Interviewer: The target is acyl carrier protein from the Bacillus cereus group: MKSISNINDTIQKFVVEIEPRNQLPLELNSNFIDDLWFDSLSFIALIVSIETEYDIEINPENLVLDEIKTIEDLSILIFNTLKEKE
The starting binder is this minibinder: SPKNLTKKEKEEKRKEADKLFSQAVQWAYEKVEKYEKSPNEENRKEALSALKRAHFYYEILFIREPWLGGEEAIKEFEEVEKVRKEILEKQ

Computed backbone of the complex, before any changes:
Amino acid sequence: MKSISNINDTIQKFVVEIEPRNQLPLELNSNFIDDLWFDSLSFIALIVSIETEYDIEINPENLVLDEIKTIEDLSILIFNTLKEKE
Amino acid sequence: SPKNLTKKEKEEKRKEADKLFSQAVQWAYEKVEKYEKSPNEENRKEALSALKRAHFYYEILFIREPWLGGEEAIKEFEEVEKVRKEILEKQ
Repeated sequence: MKSISNINDTIQKFVVEIEPRNQLPLELNSNFIDDLWFDSLSFIALIVSIETEYDIEINPENLVLDEIKTIEDLSILIFNTLKEKE
Repeated sequence: SPKNLTKKEKEEKRKEADKLFSQAVQWAYEKVEKYEKSPNEENRKEALSALKRAHFYYEILFIREPWLGGEEAIKEFEEVEKVRKEILEKQ
């Protein structure tokens, strides 16, 4: 089972790949829109990258942008999704 | 916002948005085909889930940022919704 720390690291790598203005290390409370230069396209690209990396399908009802604002928010969602897959 | 993007940057973002949406649509149709070949409840749920995911991608990509989309994306979305309704009605 992947740890939250490992998931955080994976998300940060994808964030930098998708939007290179960001430089590691990133804070867990970094907001995708406010801090990381993301728009809707960047966010979907990140979700697709994560789904491919972990071979999962994230429940679309959980991808409400008002509820998934930060790296930490997304890490918790991914952790819980992987836990349910077990 | 498109205000500060060059014409080339806008086209690149539109192509990427179309690619991501089309991949979600293609994945959904693979699950629909699986359901059509083997119509059981698990395959039905997988098809409906994948179609709902494609619908959500359309909402995020093209409803929230309409400048990214166009007639092709609208046609793909309409077909996704048609297929989803047909599966729901077969119960």
The structures, and the effect of each sequence change, are inferred from how a structure prediction model scores the interface; nothing here is measured. The first variant is Ala50Val/Arg64Ala. Is it predicted to be a poorer binder of the target than the incumbent, which for now is the starting design?

Designer: Both positions are on the binder's second helix. Ala50 only grazes the target's Glu57, while Arg64 lies against the target's Leu65. Yes, the variant is predicted to be a poorer binder, so the starting design remains the incumbent. The model no longer settles on a trustworthy placement for either new residue. Alanine is much smaller than arginine and carries no charge, so lost contact at position 64 may contribute, but the mutations came together and neither can be blamed alone.

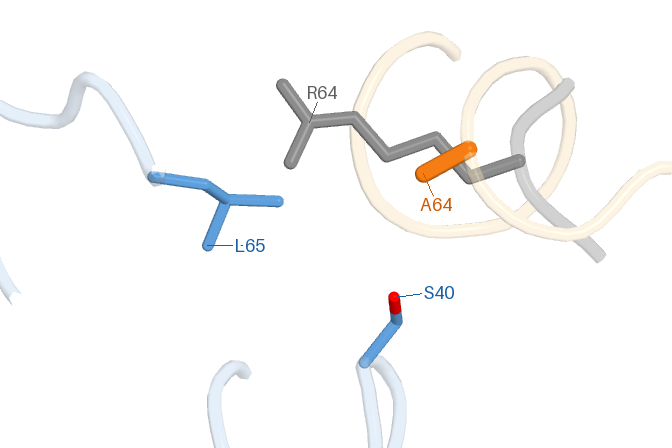
Close-up of Arg64Ala, with the old side chain in gray, the new one in orange and the target's Ser40 and Leu65 in blue. In every panel, a dashed line is a polar contact in that particular model; the discussion ignores those that don't recur across predictions.

Interviewer: Next is Phe56Val, also on the second helix. Would you label it gain, loss or neutral with respect to predicted binding?

Designer: In the incumbent, Phe56 packs against the target's Pro60. The label is gain, and a large one by prediction, so Val56 is carried forward. Valine still packs against Pro60, and the binder's neighboring Arg53 now reaches that proline too. Lys52 of the binder, however, gives up its salt bridge with the target's Glu61. A plausible reading is that a smaller hydrophobic side chain is enough here and leaves more room for its neighbors.

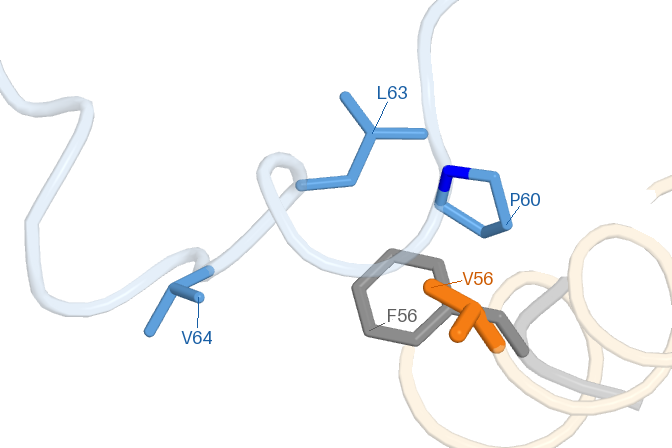
Close-up of Phe56Val, with the target's Pro60, Leu63 and Val64.

Interviewer: With Val56 in place, the mutation is Glu65Tyr, in the loop after the second helix. Is this variant worth synthesizing if my goal is tighter predicted binding?

Designer: Glu65 has a mixed role. It hydrogen-bonds to the target's Ser40, to both its side chain and its backbone, and packs on it, yet its negative charge also sits close to the target's Asp39. No, the variant is predicted to bind much worse, and the incumbent stays. Tyr65 still packs on Ser40 but makes none of those hydrogen bonds. Their loss likely outweighs any relief from removing the like charge near Asp39.

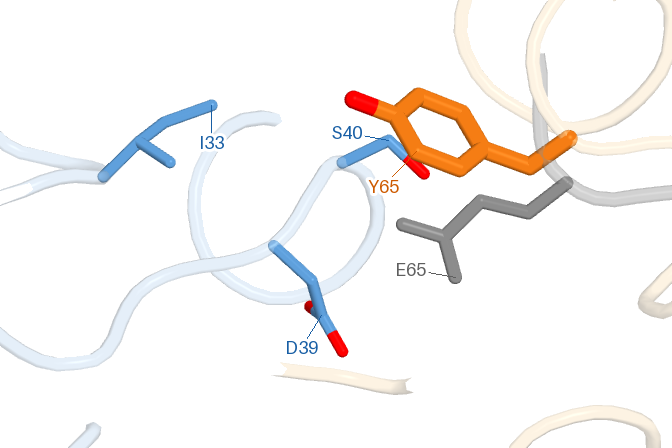
Close-up of Glu65Tyr, with the target's Ile33, Asp39 and Ser40.

Interviewer: Now Leu20Val, on the first helix. Does it cost us anything in predicted binding to the target?

Designer: Leu20 packs into a hydrophobic patch made by the target's Ile44, Ala45 and Val48. No cost: predicted binding holds about level, and the incumbent is kept. That is somewhat surprising, because the shorter Val20 packs only on Ile44. Elsewhere on the binder, Tyr57 loses its packing on Val48 and its hydrogen bond to Glu51, and Glu65 no longer packs on Ser40, while Leu61 gains contact with Ser40. On contacts alone I would expect a loss, so they don't explain the tie.

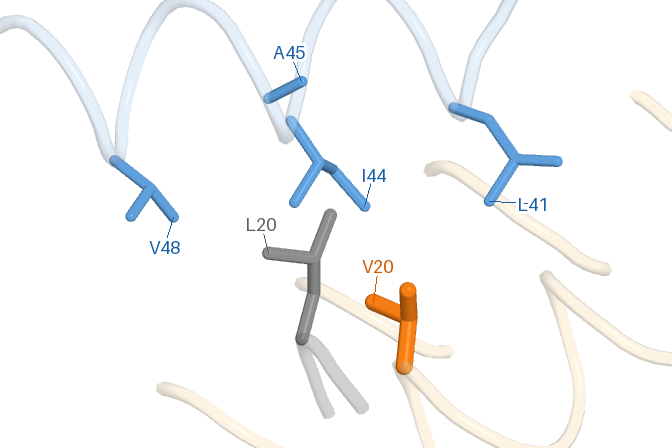
Close-up of Leu20Val, with the target's Leu41, Ile44, Ala45 and Val48.

Interviewer: Tyr57Gln swaps an aromatic residue on the second helix for a polar one. Is that variant predicted to be a poorer binder than the incumbent?

Designer: Tyr57 packs on the target's Ile44, Ile47 and Val48, and hydrogen-bonds to its Glu51. Yes, it is a poorer binder by prediction, and Tyr57 stays. Gln57 keeps only the packing on Ile44. Glutamine is polar and lacks an aromatic ring, so it is probably a weak match for such a greasy surface.

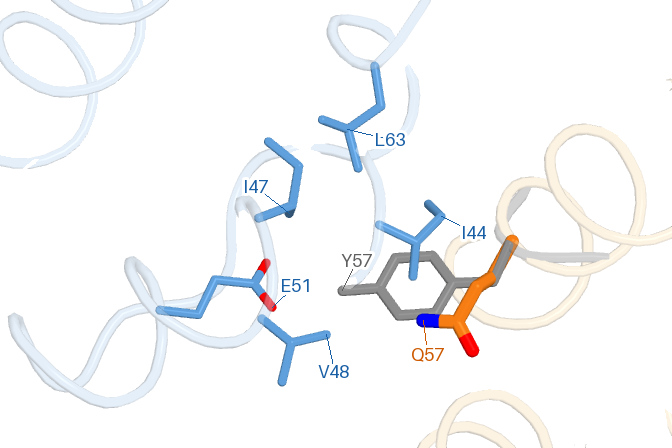
Close-up of Tyr57Gln, with the target's Ile44, Ile47, Val48, Glu51 and Leu63.

Interviewer: Leu68Pro is in a loop of the binder. Gain, loss or neutral?

Designer: Leu68 does little at the interface, just brushing the target's Leu41. The predicted label is loss, and the incumbent is unchanged. Pro68 has no lasting contact with the target. Around it, the binder's Trp67 comes to pack on Asp39, and Glu65 moves out of that aspartate's neighborhood. Neither shift looks harmful in itself, so the contacts leave this loss largely unexplained.

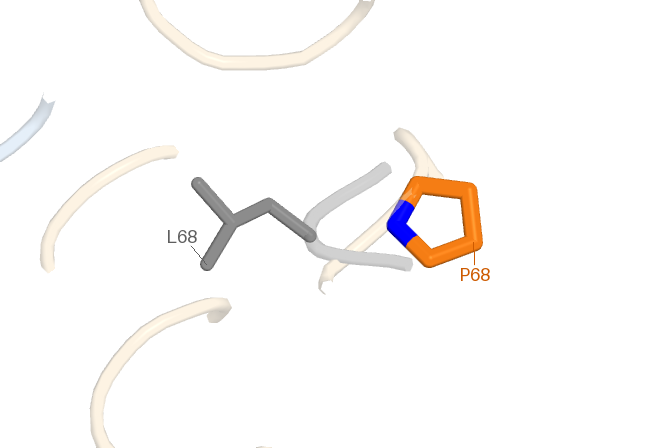
Close-up of Leu68Pro, with the old binder laid onto the new pose and no target residue close enough to be drawn.

Interviewer: Arg53Asp reverses a charge on the second helix. Is it worth synthesizing if I'm after tighter predicted binding?

Designer: Arg53 forms a salt bridge with the target's Glu51 and packs on Glu57 and Pro60. No, the variant is expected to bind much worse, and Arg53 is retained. The model can't place Asp53 with any confidence. The likely reason is charge: an aspartate here would face the target's Glu51 and Glu57, turning attraction into repulsion.

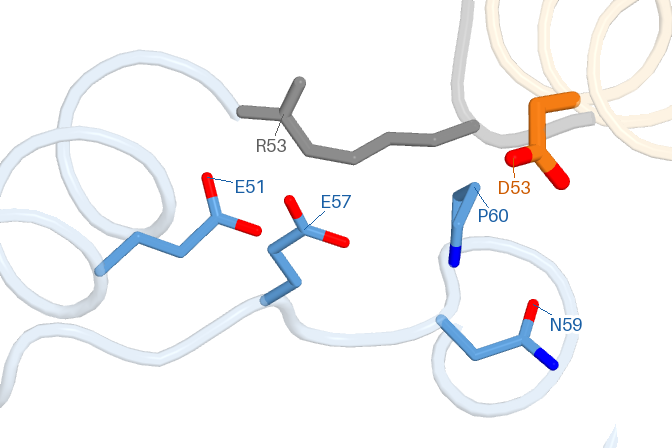
Close-up of Arg53Asp, with the target's Glu51, Glu57, Asn59 and Pro60.

Interviewer: Then a pair of conservative changes on the same helix, Leu61Ile/Arg64Lys. Does this cost us anything?

Designer: Leu61 packs on the target's Leu41 and Ile44. Arg64 packs on Leu65 and makes a salt bridge with Asp66. Yes, some binding is predicted to be lost, and the incumbent holds its place. Ile61 touches the same target residues as before, but Lys64 only just reaches Ser40. Ala17 of the binder picks up Leu41, while Glu65 loses its hydrogen bonds and packing at Ser40. The missing salt bridge could matter, though this pair can't show which mutation does the damage.

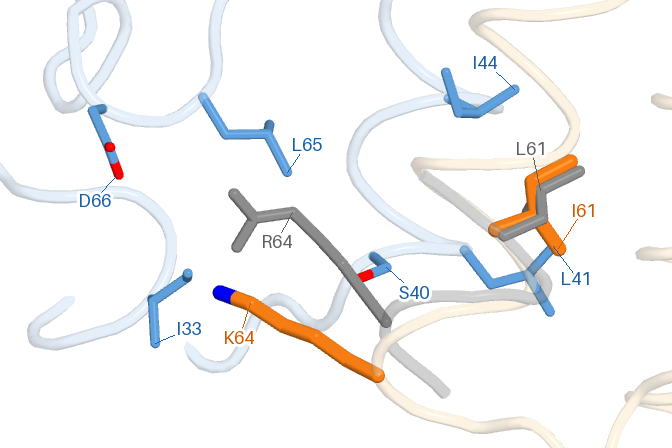
Close-up of Leu61Ile/Arg64Lys, with the target's Ile33, Ser40, Leu41, Ile44, Leu65 and Asp66.

Interviewer: Another pair: Ala17Leu on the first helix and Lys52Glu on the second. Is the variant predicted to be poorer than the incumbent?

Designer: Ala17 barely meets the target's Leu41, and Lys52 packs on its Pro60. Yes, it is much poorer by prediction, so neither mutation is kept. The model gives no dependable position for Leu17 or Glu52. Glu52 would put a negative charge near the target's acidic Glu61, which may hurt, but the bulkier Leu17 could be at fault as well. The pair doesn't separate them.

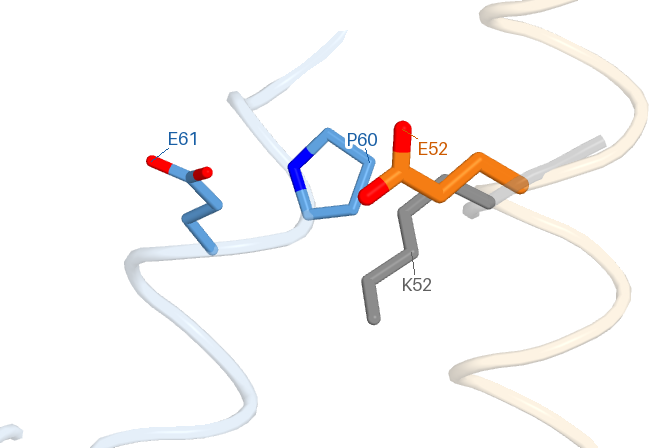
Close-up of Lys52Glu, with the target's Pro60 and Glu61.

Interviewer: Lys13Ile, on the first helix. How would you label it: gain, loss or neutral?

Designer: Lys13 forms a salt bridge with the target's Asp39 and also packs on Leu41. Loss, and a large one as modelled; the incumbent keeps its lysine. Ile13 has only a marginal contact with Leu41. Isoleucine has no charge to offer Asp39, and its hydrophobic character evidently doesn't make up for that in the prediction.

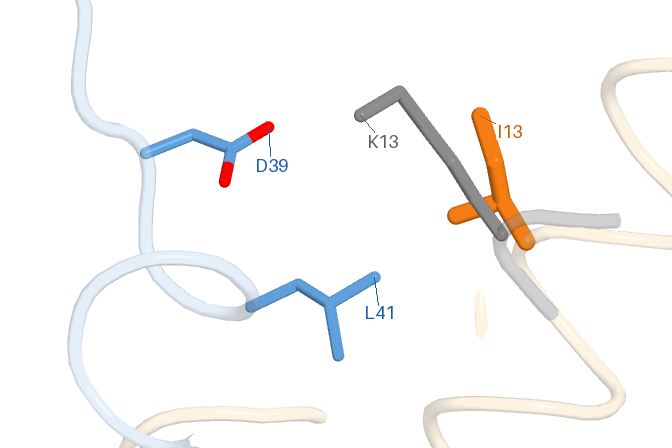
Close-up of Lys13Ile, with the target's Asp39 and Leu41.

Interviewer: Glu16Gly/Ser49Thr changes one residue on each of the first two helices. Is it worth making, if the aim is tighter predicted binding?

Designer: Glu16 packs on the target's Leu41, while Ser49 makes slight contact with Glu57 and Pro60. Probably not; predicted binding looks unchanged, and the incumbent remains. Gly16, with no side chain to speak of, hardly meets Leu41. Thr49 now packs on Pro60, and the binder's Leu20 lets go of Val48. Small effects may be cancelling, or neither position may matter much; the pair can't tell us which.

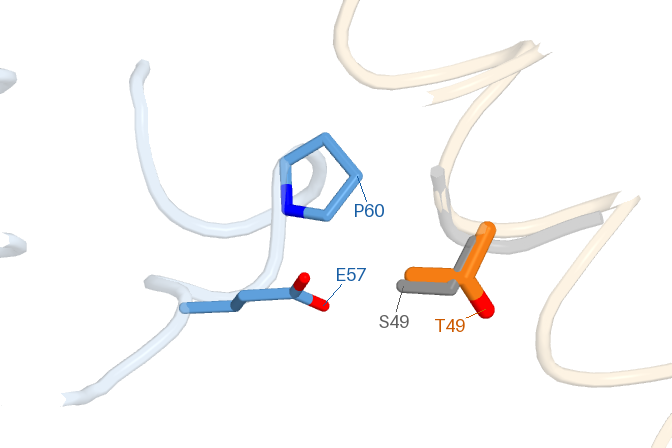
Close-up of Ser49Thr, with the target's Glu57 and Pro60.

Interviewer: Back to position 52, this time with Lys52Ile alone. Any cost in predicted binding?

Designer: Lys52 still packs on the target's Pro60 in the incumbent. Yes, binding is predicted to weaken, and the lysine stays. Ile52 also packs on Pro60, so that contact isn't what is missing. Val56 of the binder gains the target's Val64, and the binder's Arg64 loses Leu65. One possible reason is the loss of a positive charge close to an acidic stretch of the target, even though the incumbent shows no salt bridge from Lys52.

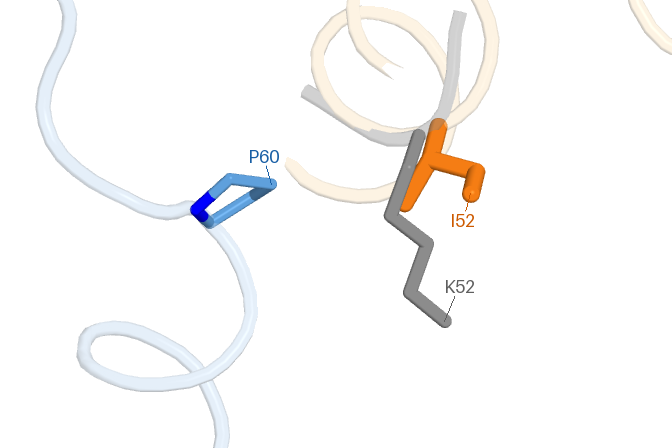
Close-up of Lys52Ile, with the target's Pro60.

Interviewer: Leu61Ile now comes without the change at 64. Is it predicted to be a poorer binder than the incumbent?

Designer: Leu61 again starts out packed on the target's Leu41 and Ile44. Yes, it is a poorer binder by prediction, and Leu61 is kept. Ile61 holds both of those contacts, and Ala17 of the binder adds one with Leu41, but Glu65 loses its packing on Ser40 and its hydrogen bond to that side chain. The two side chains are equally greasy, so the difference probably lies in shape. This also shows that Leu61Ile is enough by itself to weaken the prediction; what Arg64Lys added to the earlier pair remains open.

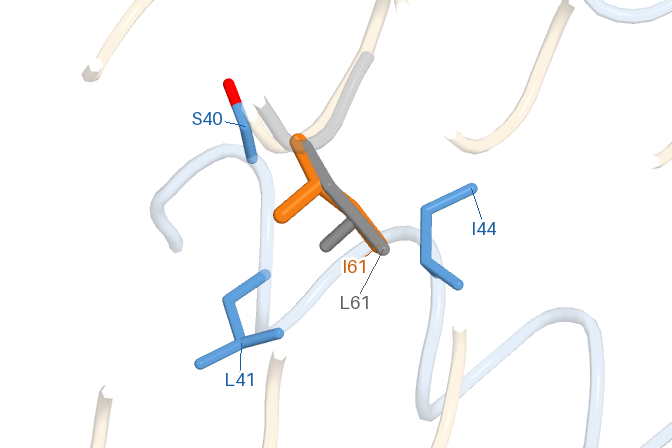
Close-up of Leu61Ile, with the target's Ser40, Leu41 and Ile44.

Interviewer: Val32Ala/Ala73Gln touches the first and third helices. Gain, loss or neutral?

Designer: Neither Val32 nor Ala73 has a steady contact with the target. The predicted label is gain, a plain one, and both mutations join the incumbent. Ala32 and Gln73 don't contact the target either, so the interface offers no explanation. An effect within the binder itself is possible, but nothing here demonstrates it, and the credit can't be divided between the two.

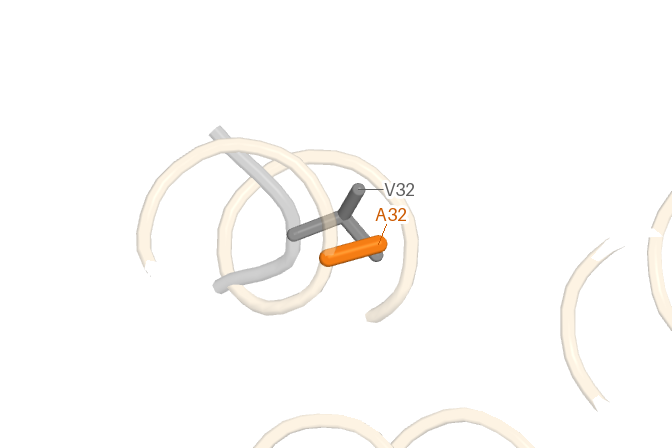
Close-up of Val32Ala, with no target residue close enough to be drawn.

Interviewer: On that new background comes Tyr57Phe. Is it worth synthesizing if I want tighter predicted binding?

Designer: Tyr57 now packs on the target's Ile44 and Val48 and hydrogen-bonds to Glu51. Yes, likely worth it: the model predicts a plain improvement, and Phe57 is carried forward. Phe57 packs on Ile44, Ile47 and Val48, giving up the bond to Glu51, while the binder's Ser49 gains a hydrogen bond to Glu57. Phenylalanine keeps the aromatic ring and drops the polar hydroxyl, which probably suits this hydrophobic patch. That also fits the weaker result for glutamine.

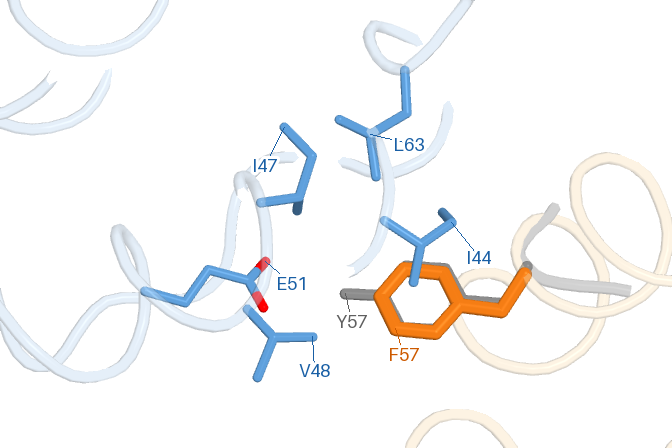
Close-up of Tyr57Phe, with the target's Ile44, Ile47, Val48, Glu51 and Leu63.

Interviewer: And Glu16Val, on the first helix. Does it cost us anything?

Designer: Glu16 packs on the target's Leu41. No cost, and no benefit either: predicted binding holds, and the incumbent is left as it is. Val16 packs on Leu41 just as glutamate did. The position seems to tolerate either side chain, presumably because glutamate's charge has no partner on the target here.

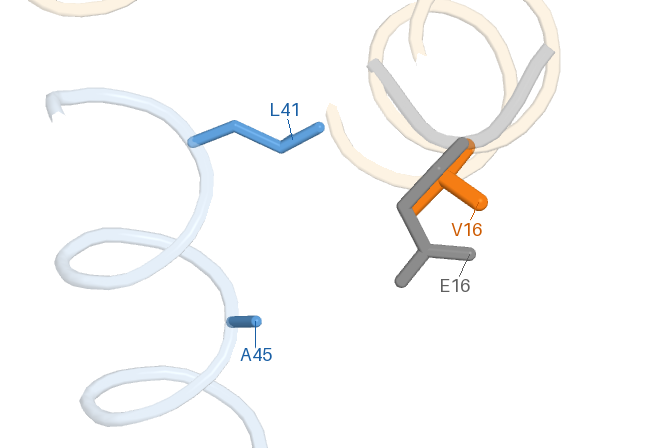
Close-up of Glu16Val, with the target's Leu41 and Ala45.

Interviewer: So which design ends up best, and how does it differ from the start?

Designer: The best is the incumbent that came out of Tyr57Phe. It carries Phe56Val, Val32Ala, Ala73Gln and Tyr57Phe, and it is predicted to be far better than the starting design, with a confidently modelled interface. Whether it really binds is unknown.
The final sequence is: SPKNLTKKEKEEKRKEADKLFSQAVQWAYEKAEKYEKSPNEENRKEALSALKRAHVFYEILFIREPWLGGEEQIKEFEEVEKVRKEILEKQ

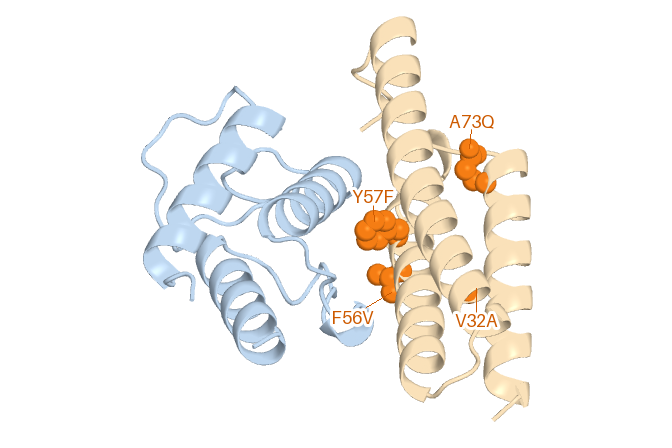
The whole final complex, with the target in pale blue, the binder in pale orange and the side chains that differ from the start as orange spheres.

Interviewer: What, then, does this target want from a binder?

Designer: The predictions favor a hydrophobic core ringed by positive charge. At the core, the target's Leu41, Ile44, Ile47 and Val48 call for greasy side chains from the binder. Position 57 does best with an aromatic residue, phenylalanine ahead of tyrosine, and glutamine is worse. Position 61 favors leucine over even the closely related isoleucine. Position 20 is more forgiving, with leucine and valine about equal. Beside the target's Pro60, position 56 prefers compact valine to phenylalanine.

Around that core the target is acidic, and the binder's basic residues answer it. Lys13 pairs with Asp39 and Arg53 with Glu51; replacing either one, with isoleucine or aspartate respectively, is predicted to be very costly. Lysine is also preferred to isoleucine at 52. Glutamate there looks unwise, though it was tried only alongside Ala17Leu. Arg64 reaches Leu65 and Asp66 and seems worth keeping, but its replacements always came with a second mutation, so that advice is tentative.

One acidic residue does belong: Glu65, whose hydrogen bonding to Ser40 appears to outweigh its closeness to Asp39. Tyrosine is a poor substitute.

What to avoid, then, is negative charge facing Glu51 and Glu57, a polar side chain against the hydrophobic patch, and proline at position 68, although the reason for that last one is unclear. Position 16 looks free to vary. And Val32Ala/Ala73Gln is a reminder that a predicted gain can come from residues that never touch the target, for reasons the contacts don't reveal.